The target is a TonB-dependent receptor plug domain-containing protein from a Gemmatimonadales bacterium.

Target sequence: MRVRAQLAMLAGLLVLSACAASSQAGGPARDRNRITAAEMEAVNARTAMDAVRRLRSSWLRGVGGARPVVYVDNIRMGGLEVLERMAVEDISELRFMSGPDATTRYGTGHMGGAILVSTKR

Starting nanobody, numbered sequentially along the chain: QVQLVESVGGLVQPGDSLRLSCAASGPIDSILQMAWFRQVPGKEREFVSHINAGGRTNYADSVEGRFTISRDSAKRTVYLQMNTLAPEDTAAYYCAASKYFFIRVIHPNRYDSWGQGTLVTVSS

Predicted structure:
Amino acid sequence: MRVRAQLAMLAGLLVLSACAASSQAGGPARDRNRITAAEMEAVNARTAMDAVRRLRSSWLRGVGGARPVVYVDNIRMGGLEVLERMAVEDISELRFMSGPDATTRYGTGHMGGAILVSTKR
Amino acid sequence: QVQLVESVGGLVQPGDSLRLSCAASGPIDSILQMAWFRQVPGKEREFVSHINAGGRTNYADSVEGRFTISRDSAKRTVYLQMNTLAPEDTAAYYCAASKYFFIRVIHPNRYDSWGQGTLVTVSS
């Protein structure tokens, strides 16, 4: 009986170790400017917008009333409404680019930053 | 609702070229995917070509190398350049669009807007 109790405690520790190993598969250090396909699956997100709301809601805040511009595979697609029309099953990752960085890369009109969608190939 | 209008098709000889256009109107900013399908009477609609808002294209094997899809992004007009036409290309050609993004572009039920169709006849 005491040996069985010790084995149960060790099994519990192995489960915790497996959970830590699972976060390494999605990257051990969380990048606040990136959402991976694994992260979107883990929260059962259905759309890109759903994923951002659940995982990185600060990306949606904007700056001075300006919202992020959405890019899909480096093509400007529109505003945040595009994310409601993209199923996560087609997305490999989402990235956020700050207003200053997006302005450097894409020019004016990016004060709220950019959300970059990479599609699965 | 998005409206799609195809150009007039035509009667052509084998080996000829023909260019179709599809003009979109209405809430055209919502369009993420556009495609051409074709239908021979008595058969199901067959995928021909696709272009997304990012400029990626896909072609059916039967037309790859002969047909080219392109768009004028300013006007939301899609073109199908059909070269080296053969009698088996005779069909009603349909323009389609979707406001949703998807990878599996060959399925007609994924598209939520359709043109009326335009007849292309390649004489035998």
């Amino acid at each position: 009986m005491r040996v069985r109790a010790q084995l149960a405690m060790l099994a519990g520790l192995l489960v915790l170790s497996a959970c830590a190993a699972s976060s390494q598969a999605g990257g051990p250090a969380r990048d606040r400017n990136r959402i991976t396909a694994a992260e979107m699956e883990a929260v059962n997100a259905r759309t890109a917008m759903d994923a951002v709301r659940r995982l990185r809601s600060s990306w949606l805040r904007g700056v001075g009333g300006a919202r992020p511009v959405v890019y899909v595979d480096n093509i400007r697609m529109g505003g945040l409404e595009v994310l409601e029309r993209m199923a996560v099953e087609d997305i490999s990752e989402l990235r956020f680019m700050s207003g200053p960085d997006a302005t450097t890369r894409y020019g004016t009109g990016h004060m709220g930053g950019a959300i970059l969608v990479s599609t699965k190939r | 609702q998005v409206q799609l209008v195809e150009s007039v098709g035509g009667l052509v000889q084998p080996g000829d070229s023909l260019r179709l256009s599809c003009a979109a109107s209405g809430p055209i900013d919502s369009i993420l995917q556009m495609a051409w399908f074709r239908q021979v009477p008595g058969k199901e609609r067959e995928f021909v070509s696709h272009i997304n808002a990012g400029g990626r294209t896909n072609y059916a094997d039967s037309v790859e190398g002969r047909f080219t899809i392109s768009r004028d992004s300013a006007k939301r007009t899609v073109y199908l350049q059909m070269n080296t036409l053969a009698p088996e290309d005779t069909a009603a050609y349909y323009c389609a669009a979707s406001k949703y993004f998807f990878i599996r572009v060959i399925h007609p039920n994924r598209y939520d807007s359709w043109g009326q169709g335009t007849l292309v006849t390649v004489s035998s």

Every structure and binding outcome described here comes from computation rather than experiment.

Phe101Lys, in the nanobody's CDR3, is predicted to hurt binding. It exchanges an aromatic ring for a flexible, positively charged side chain. Neither the starting design nor the mutant settles into a reliable pose on the target, so we cannot point to a lost contact. The starting design remains the parent.

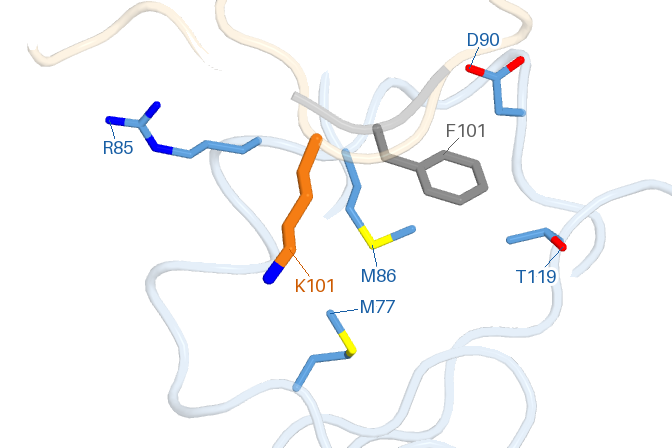
Phe101Lys near target Met77, Arg85, Met86, Asp90 and Thr119, with the old side chain in gray, the new one in orange and the target's residues in blue. Here and below, any dashes link polar atoms that lie close in one sampled model; the discussion ignores those that don't recur across predictions.

The binder bearing Phe101Val is expected to engage the target less tightly than the parent does. Valine keeps the position hydrophobic but is shorter and branches close to the backbone. The placement is again uncertain, though the result suggests that hydrophobicity alone is not enough here. Phe101 stays.

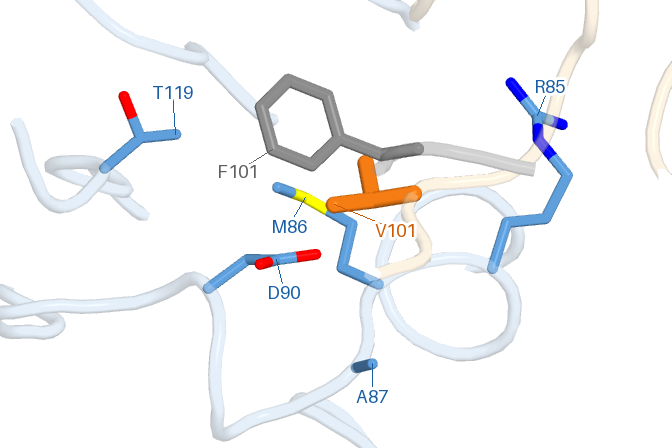
Phe101Val, shown with target Arg85, Met86, Ala87, Asp90 and Thr119.

For this binder, Leu32Ile/Phe101Ser hinders predicted binding. The first mutation moves a branch point in a CDR1 side chain, and the second replaces the CDR3 ring with a small polar group. With two changes and no dependable pose, neither can be singled out, and both are dropped.

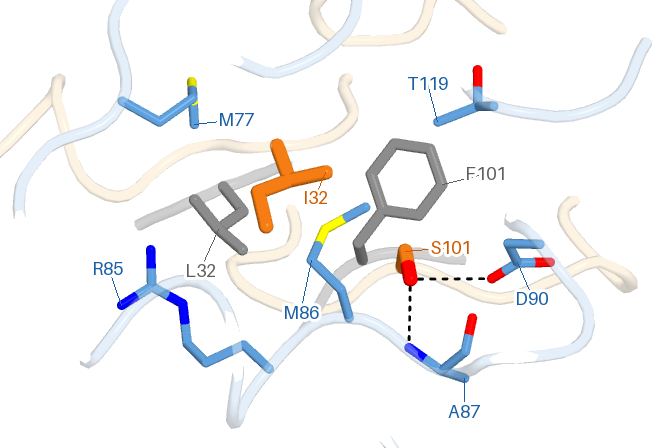
Leu32Ile/Phe101Ser, with target Met77, Arg85, Met86, Ala87, Asp90 and Thr119.

The computed outcome of Lys99Tyr/Tyr100Val is a loss of binding to the target. The pair removes a positive charge from CDR3 and effectively shifts an aromatic ring back by one residue. The mutant has no well-defined interface to explain the loss, and the parent is unchanged.

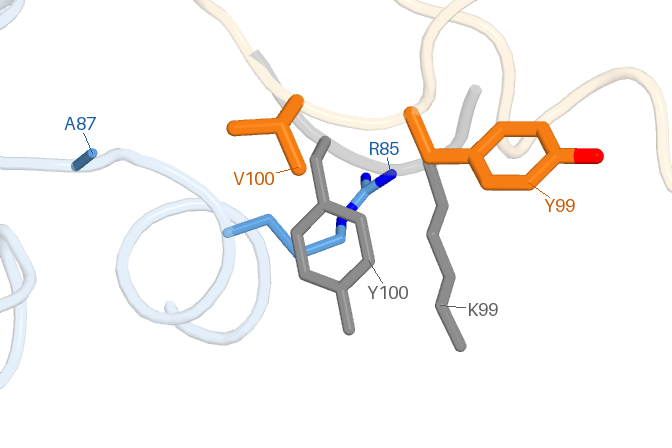
Lys99Tyr/Tyr100Val beside target Arg85 and Ala87.

Ala53Ser appears in the model to impair binding. It adds only a hydroxyl to a small CDR2 side chain. That could be costly in a nonpolar setting, but the complex is too uncertain to tell, and Ala53 is retained.

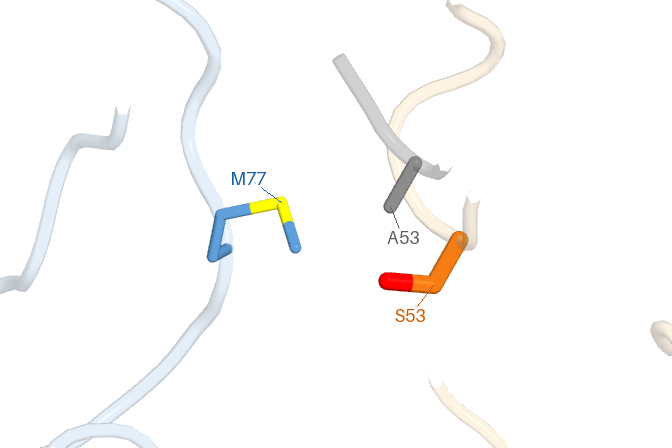
Ala53Ser and target Met77.

Phe102His, back in CDR3, is predicted neither to help nor to hurt binding. The mutant can be placed on the target, with the smaller, more polar ring just grazing target Asp90. So marginal a contact offers little to build on, and the starting design is still the parent.

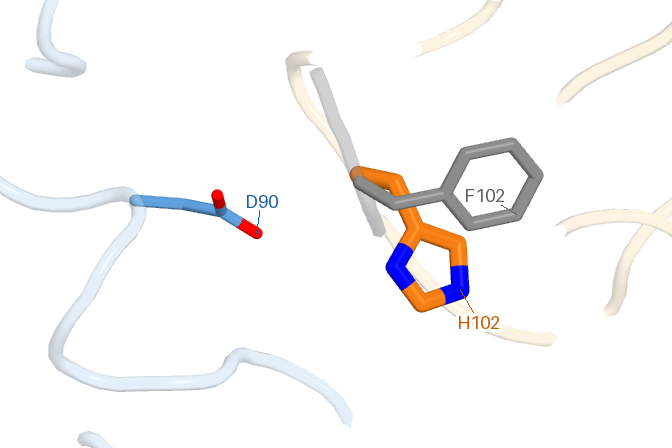
Phe102His and target Asp90.

The binder bearing Leu32Gln/Gly54Ile is modelled as engaging the target less tightly than the parent does. CDR1 trades a hydrocarbon side chain for an amide, while CDR2 gains a branched hydrophobic group where it had no side chain. No reliable pose emerges, and this mutant alone cannot say which change is responsible. It is set aside.

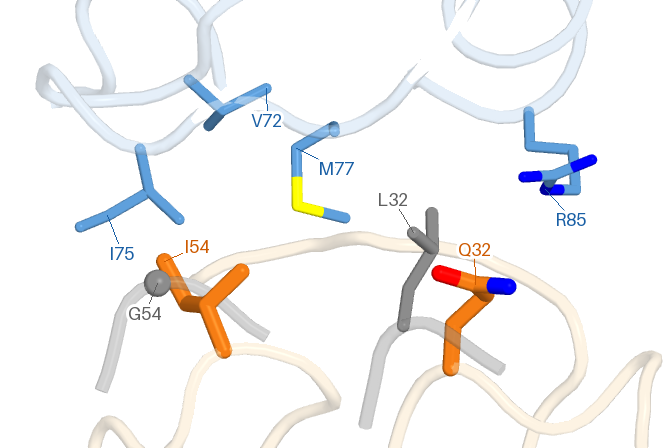
Leu32Gln/Gly54Ile, with target Val72, Ile75, Met77 and Arg85.

Gly54Leu/Tyr100Asp also hinders binding in the prediction. It adds hydrophobic bulk to CDR2 and replaces a CDR3 aromatic with a short acid. The binder's position remains unresolved, so we learn little about either mutation separately, and neither is kept.

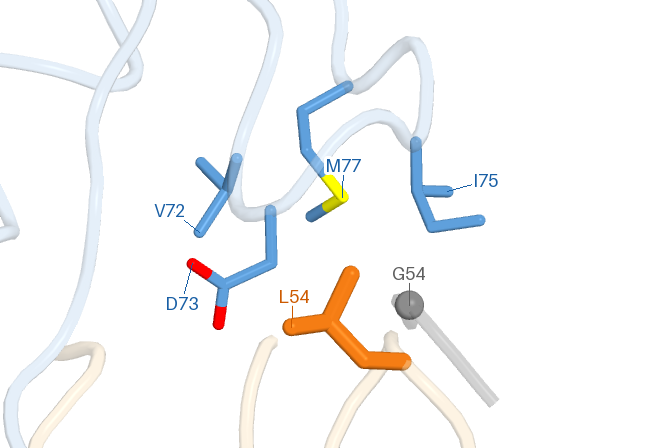
Gly54Leu, with target Val72, Asp73, Ile75 and Met77.

The expected outcome of Leu32Tyr is a loss of binding. There are no trustworthy contacts to compare, but as a single mutation it suggests that a larger, hydroxyl-bearing ring is a poor substitute for leucine in this part of CDR1. Leu32 stays.

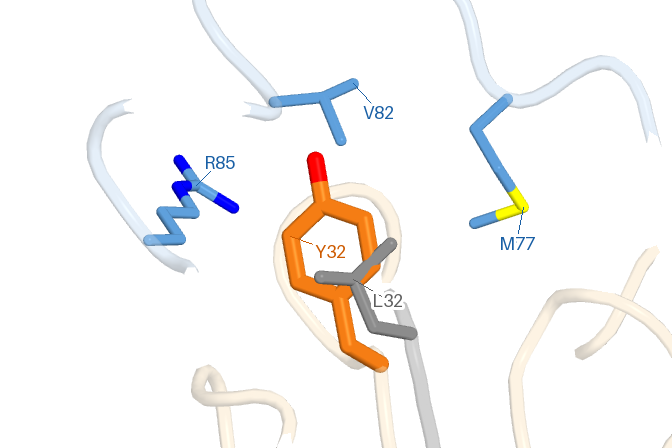
Leu32Tyr near target Met77, Val82 and Arg85.

Gly54Ile on its own appears to improve binding in the model. The nanobody now has a defined pose, in which Ile54 lies against target Val72, Asp73 and Ile75. Val72 and Ile75 are hydrophobic strand residues, and isoleucine plausibly anchors CDR2 by covering a surface that glycine has no side chain to reach. The same mutation fared poorly alongside Leu32Gln, which implicates the glutamine in that result. The Gly54Ile mutant becomes the parent.

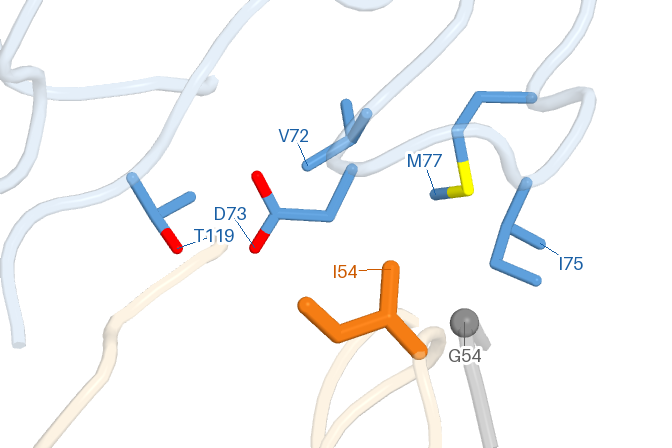
Gly54Ile, with target Val72, Asp73, Ile75, Met77 and Thr119.

Tyr100Phe/Ile103Thr/Val105Asn, all in CDR3, is predicted to help binding. Phe100 rests on target Arg85 as the tyrosine did, so the hydroxyl seems dispensable for that contact. Ile103 had a hydrogen bond from its backbone to target Asp90 and packed against Asp90, Thr119 and Lys120. Thr103 gives up some of that packing, but keeps the backbone bond and the contact with Thr119 while adding a side-chain hydrogen bond to Asp90.

Asn105 brushes target Glu89, where valine had no persistent contact, and the binder's unchanged Arg110 gains a salt bridge to Glu89. Glu89 and Asp90 form an acidic patch on a helix, so hydrogen-bond donors and a positive charge are sensible partners. That is a likely source of the gain, although the mutations cannot be credited individually. All three are carried forward.

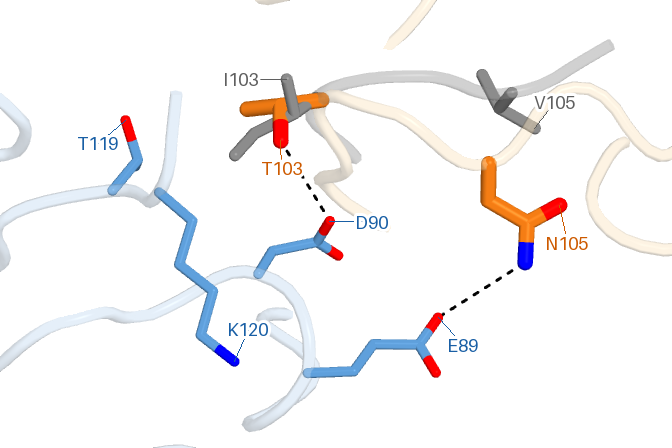
Ile103Thr and Val105Asn, with target Glu89, Asp90, Thr119 and Lys120.

The binder bearing Phe101Leu/Phe102Ile is expected to engage the target more tightly than the parent does. Phe101 packed against target Val72, Met86 and Thr119 and made a main-chain hydrogen bond with Arg85. Leu101 preserves that bond and the Met86 contact but no longer packs on Val72 or Thr119. Ile102, like the phenylalanine before it, only skims Asp90.

Elsewhere, the binder's Phe100 picks up target Met86, and its Arg104 packs against target Lys120, at the price of bringing like charges together. Binder Ala53 loses its contact with target Met77. These exchanges do not clearly explain the gain, though smaller side chains may let the loop seat differently. Lysine and valine both did poorly at 101, albeit in the starting design, so size reduction is no general rule. The double mutant is the new parent.

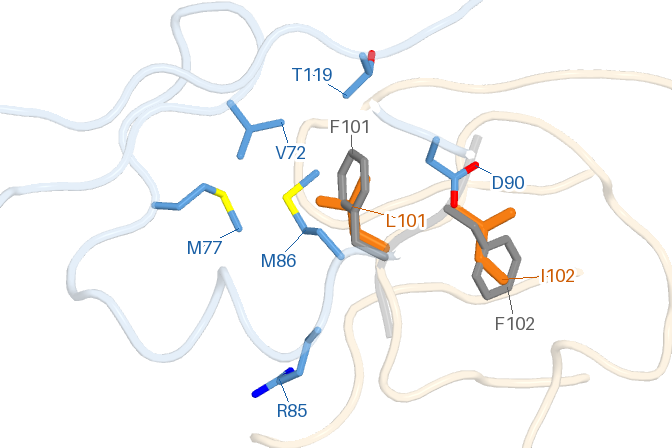
Phe101Leu/Phe102Ile, with target Val72, Met77, Arg85, Met86, Asp90 and Thr119.

For this binder, Met34Thr/Lys99Asp is essentially neutral in predicted binding. Position 34, in CDR1, makes no lasting contact with the target as either residue. Lys99 hydrogen-bonded through its backbone to target Arg85, whereas Asp99 only approaches that arginine lightly. An acid might seem the natural partner for Arg85, but no salt bridge forms. The parent is kept.

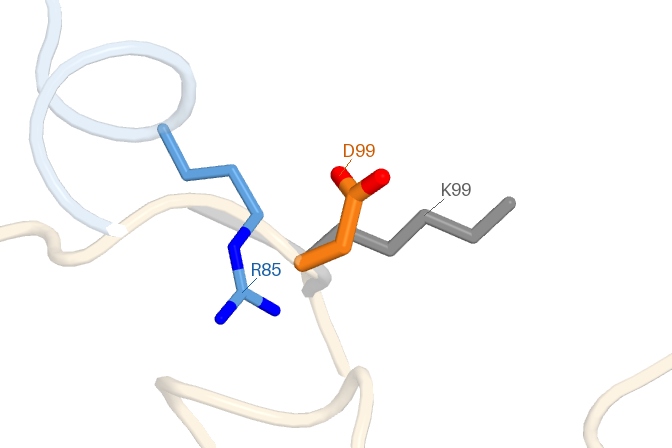
Lys99Asp and target Arg85.

The computed outcome of Gln33Ala/Lys99Asp is a gain in binding to the target. Asp99 again loses the backbone hydrogen bond and scarcely meets Arg85, and CDR1 position 33 has no stable target contact before or after. The new contacts lie elsewhere. Binder Phe100 extends its packing to target Thr47 and Ala87, and binder Arg56 gains a hydrogen bond to the backbone of target Lys120 as Thr103 loses one.

The effect is therefore probably indirect, perhaps because trimming residue 33 gives the loops room to adjust. Since Lys99Asp is shared with the previous mutant, the difference lies in having Ala33 and Met34 rather than Gln33 and Thr34, but neither Gln33Ala nor Lys99Asp is tested alone. Both enter the parent.

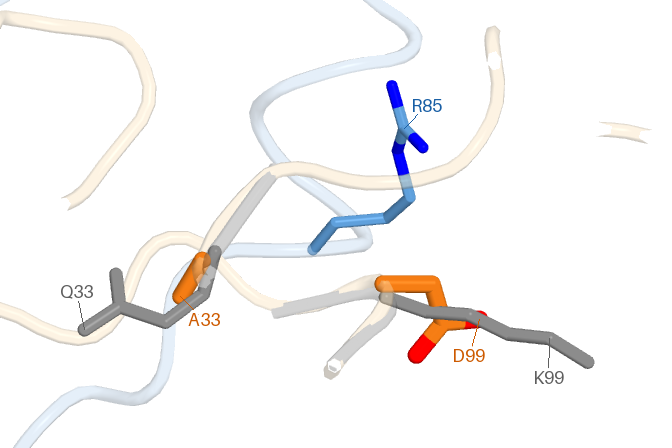
Gln33Ala/Lys99Asp, shown with target Arg85.

Leu32Met/Phe100Asp/Thr103Arg appears in the model to impair binding severely, and the defined pose is lost altogether. In the parent, Leu32 lies on target Arg85, Phe100 covers Thr47, Arg85, Met86 and Ala87, and Thr103 hydrogen-bonds to Asp90 while packing on it and Thr119. Aspartate cannot supply the broad nonpolar face of phenylalanine. Arginine could in principle pair with Asp90, but it is much longer than threonine and may crowd a site close to target Lys120. Methionine is the mildest substitution, yet it too alters a contact residue. Any of them could contribute, and none is kept.

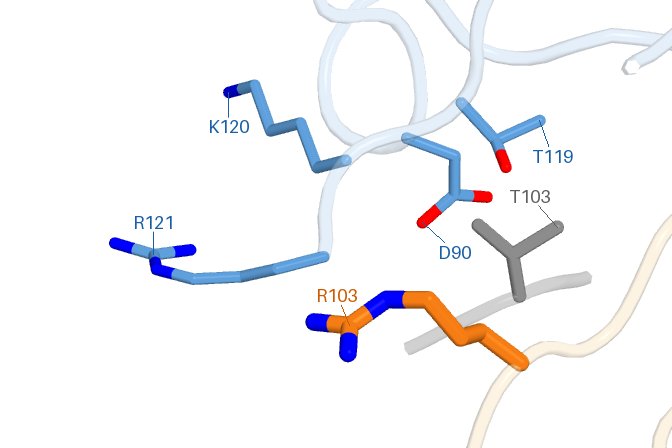
Thr103Arg, with target Asp90, Thr119, Lys120 and Arg121.

The best design overall carries Gln33Ala/Gly54Ile/Lys99Asp/Tyr100Phe/Phe101Leu/Phe102Ile/Ile103Thr/Val105Asn. It is predicted to bind far better than the starting nanobody, and its interface is modelled with confidence.

Final sequence: QVQLVESVGGLVQPGDSLRLSCAASGPIDSILAMAWFRQVPGKEREFVSHINAIGRTNYADSVEGRFTISRDSAKRTVYLQMNTLAPEDTAAYYCAASDFLITRNIHPNRYDSWGQGTLVTVSS

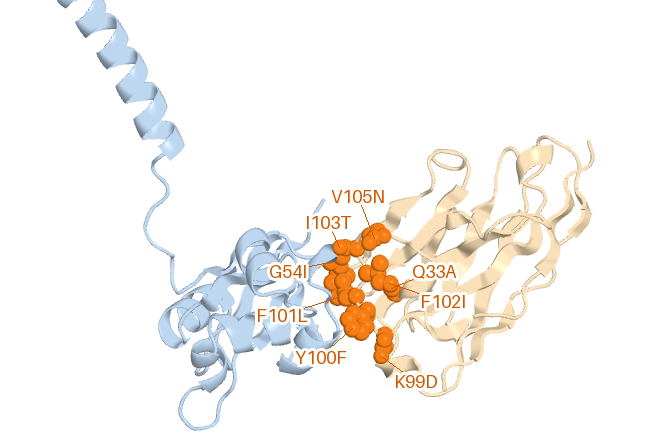
The whole final complex, with the target in pale blue, the binder in pale orange and the side chains that differ from the start as orange spheres.

What the predictions favor against this target is hydrophobic packing at two sites, supported by polar contacts. At the first, target Val72, Asp73 and Ile75, they favor isoleucine at binder position 54, the only single mutation here that improves predicted binding. At the second, around target Arg85 and Met86, they favor an aromatic ring at 100, which also reaches Thr47 and Ala87, and leucines at 32 and 101. Arg85 is held by packing and by hydrogen bonds from the backbones of binder Ser30 and Leu101, with no salt bridge from the binder.

The target's acidic residues call for donors and positive charge. At Glu89 and Asp90, the favored design has a compact hydroxyl at 103, an amide at 105 that hydrogen-bonds to Glu89, and Arg110 forming salt bridges to both acids, while the backbones of 103 and 104 also bond to Asp90. Binder Arg56 pairs with target Asp73 and hydrogen-bonds to Thr119 and the Lys120 backbone. It sits near target Arg121, and binder Arg104 packs on Lys120 and Arg121, so further positive charge on that side deserves caution.

The predictions argue against glutamine or tyrosine at 32 and, at least in the starting design, against serine at 53 and lysine or valine at 101. Replacing the ring at 100 with aspartate or valine, or putting arginine at 103, also looks unwise, although those mutations are only seen in combination with others.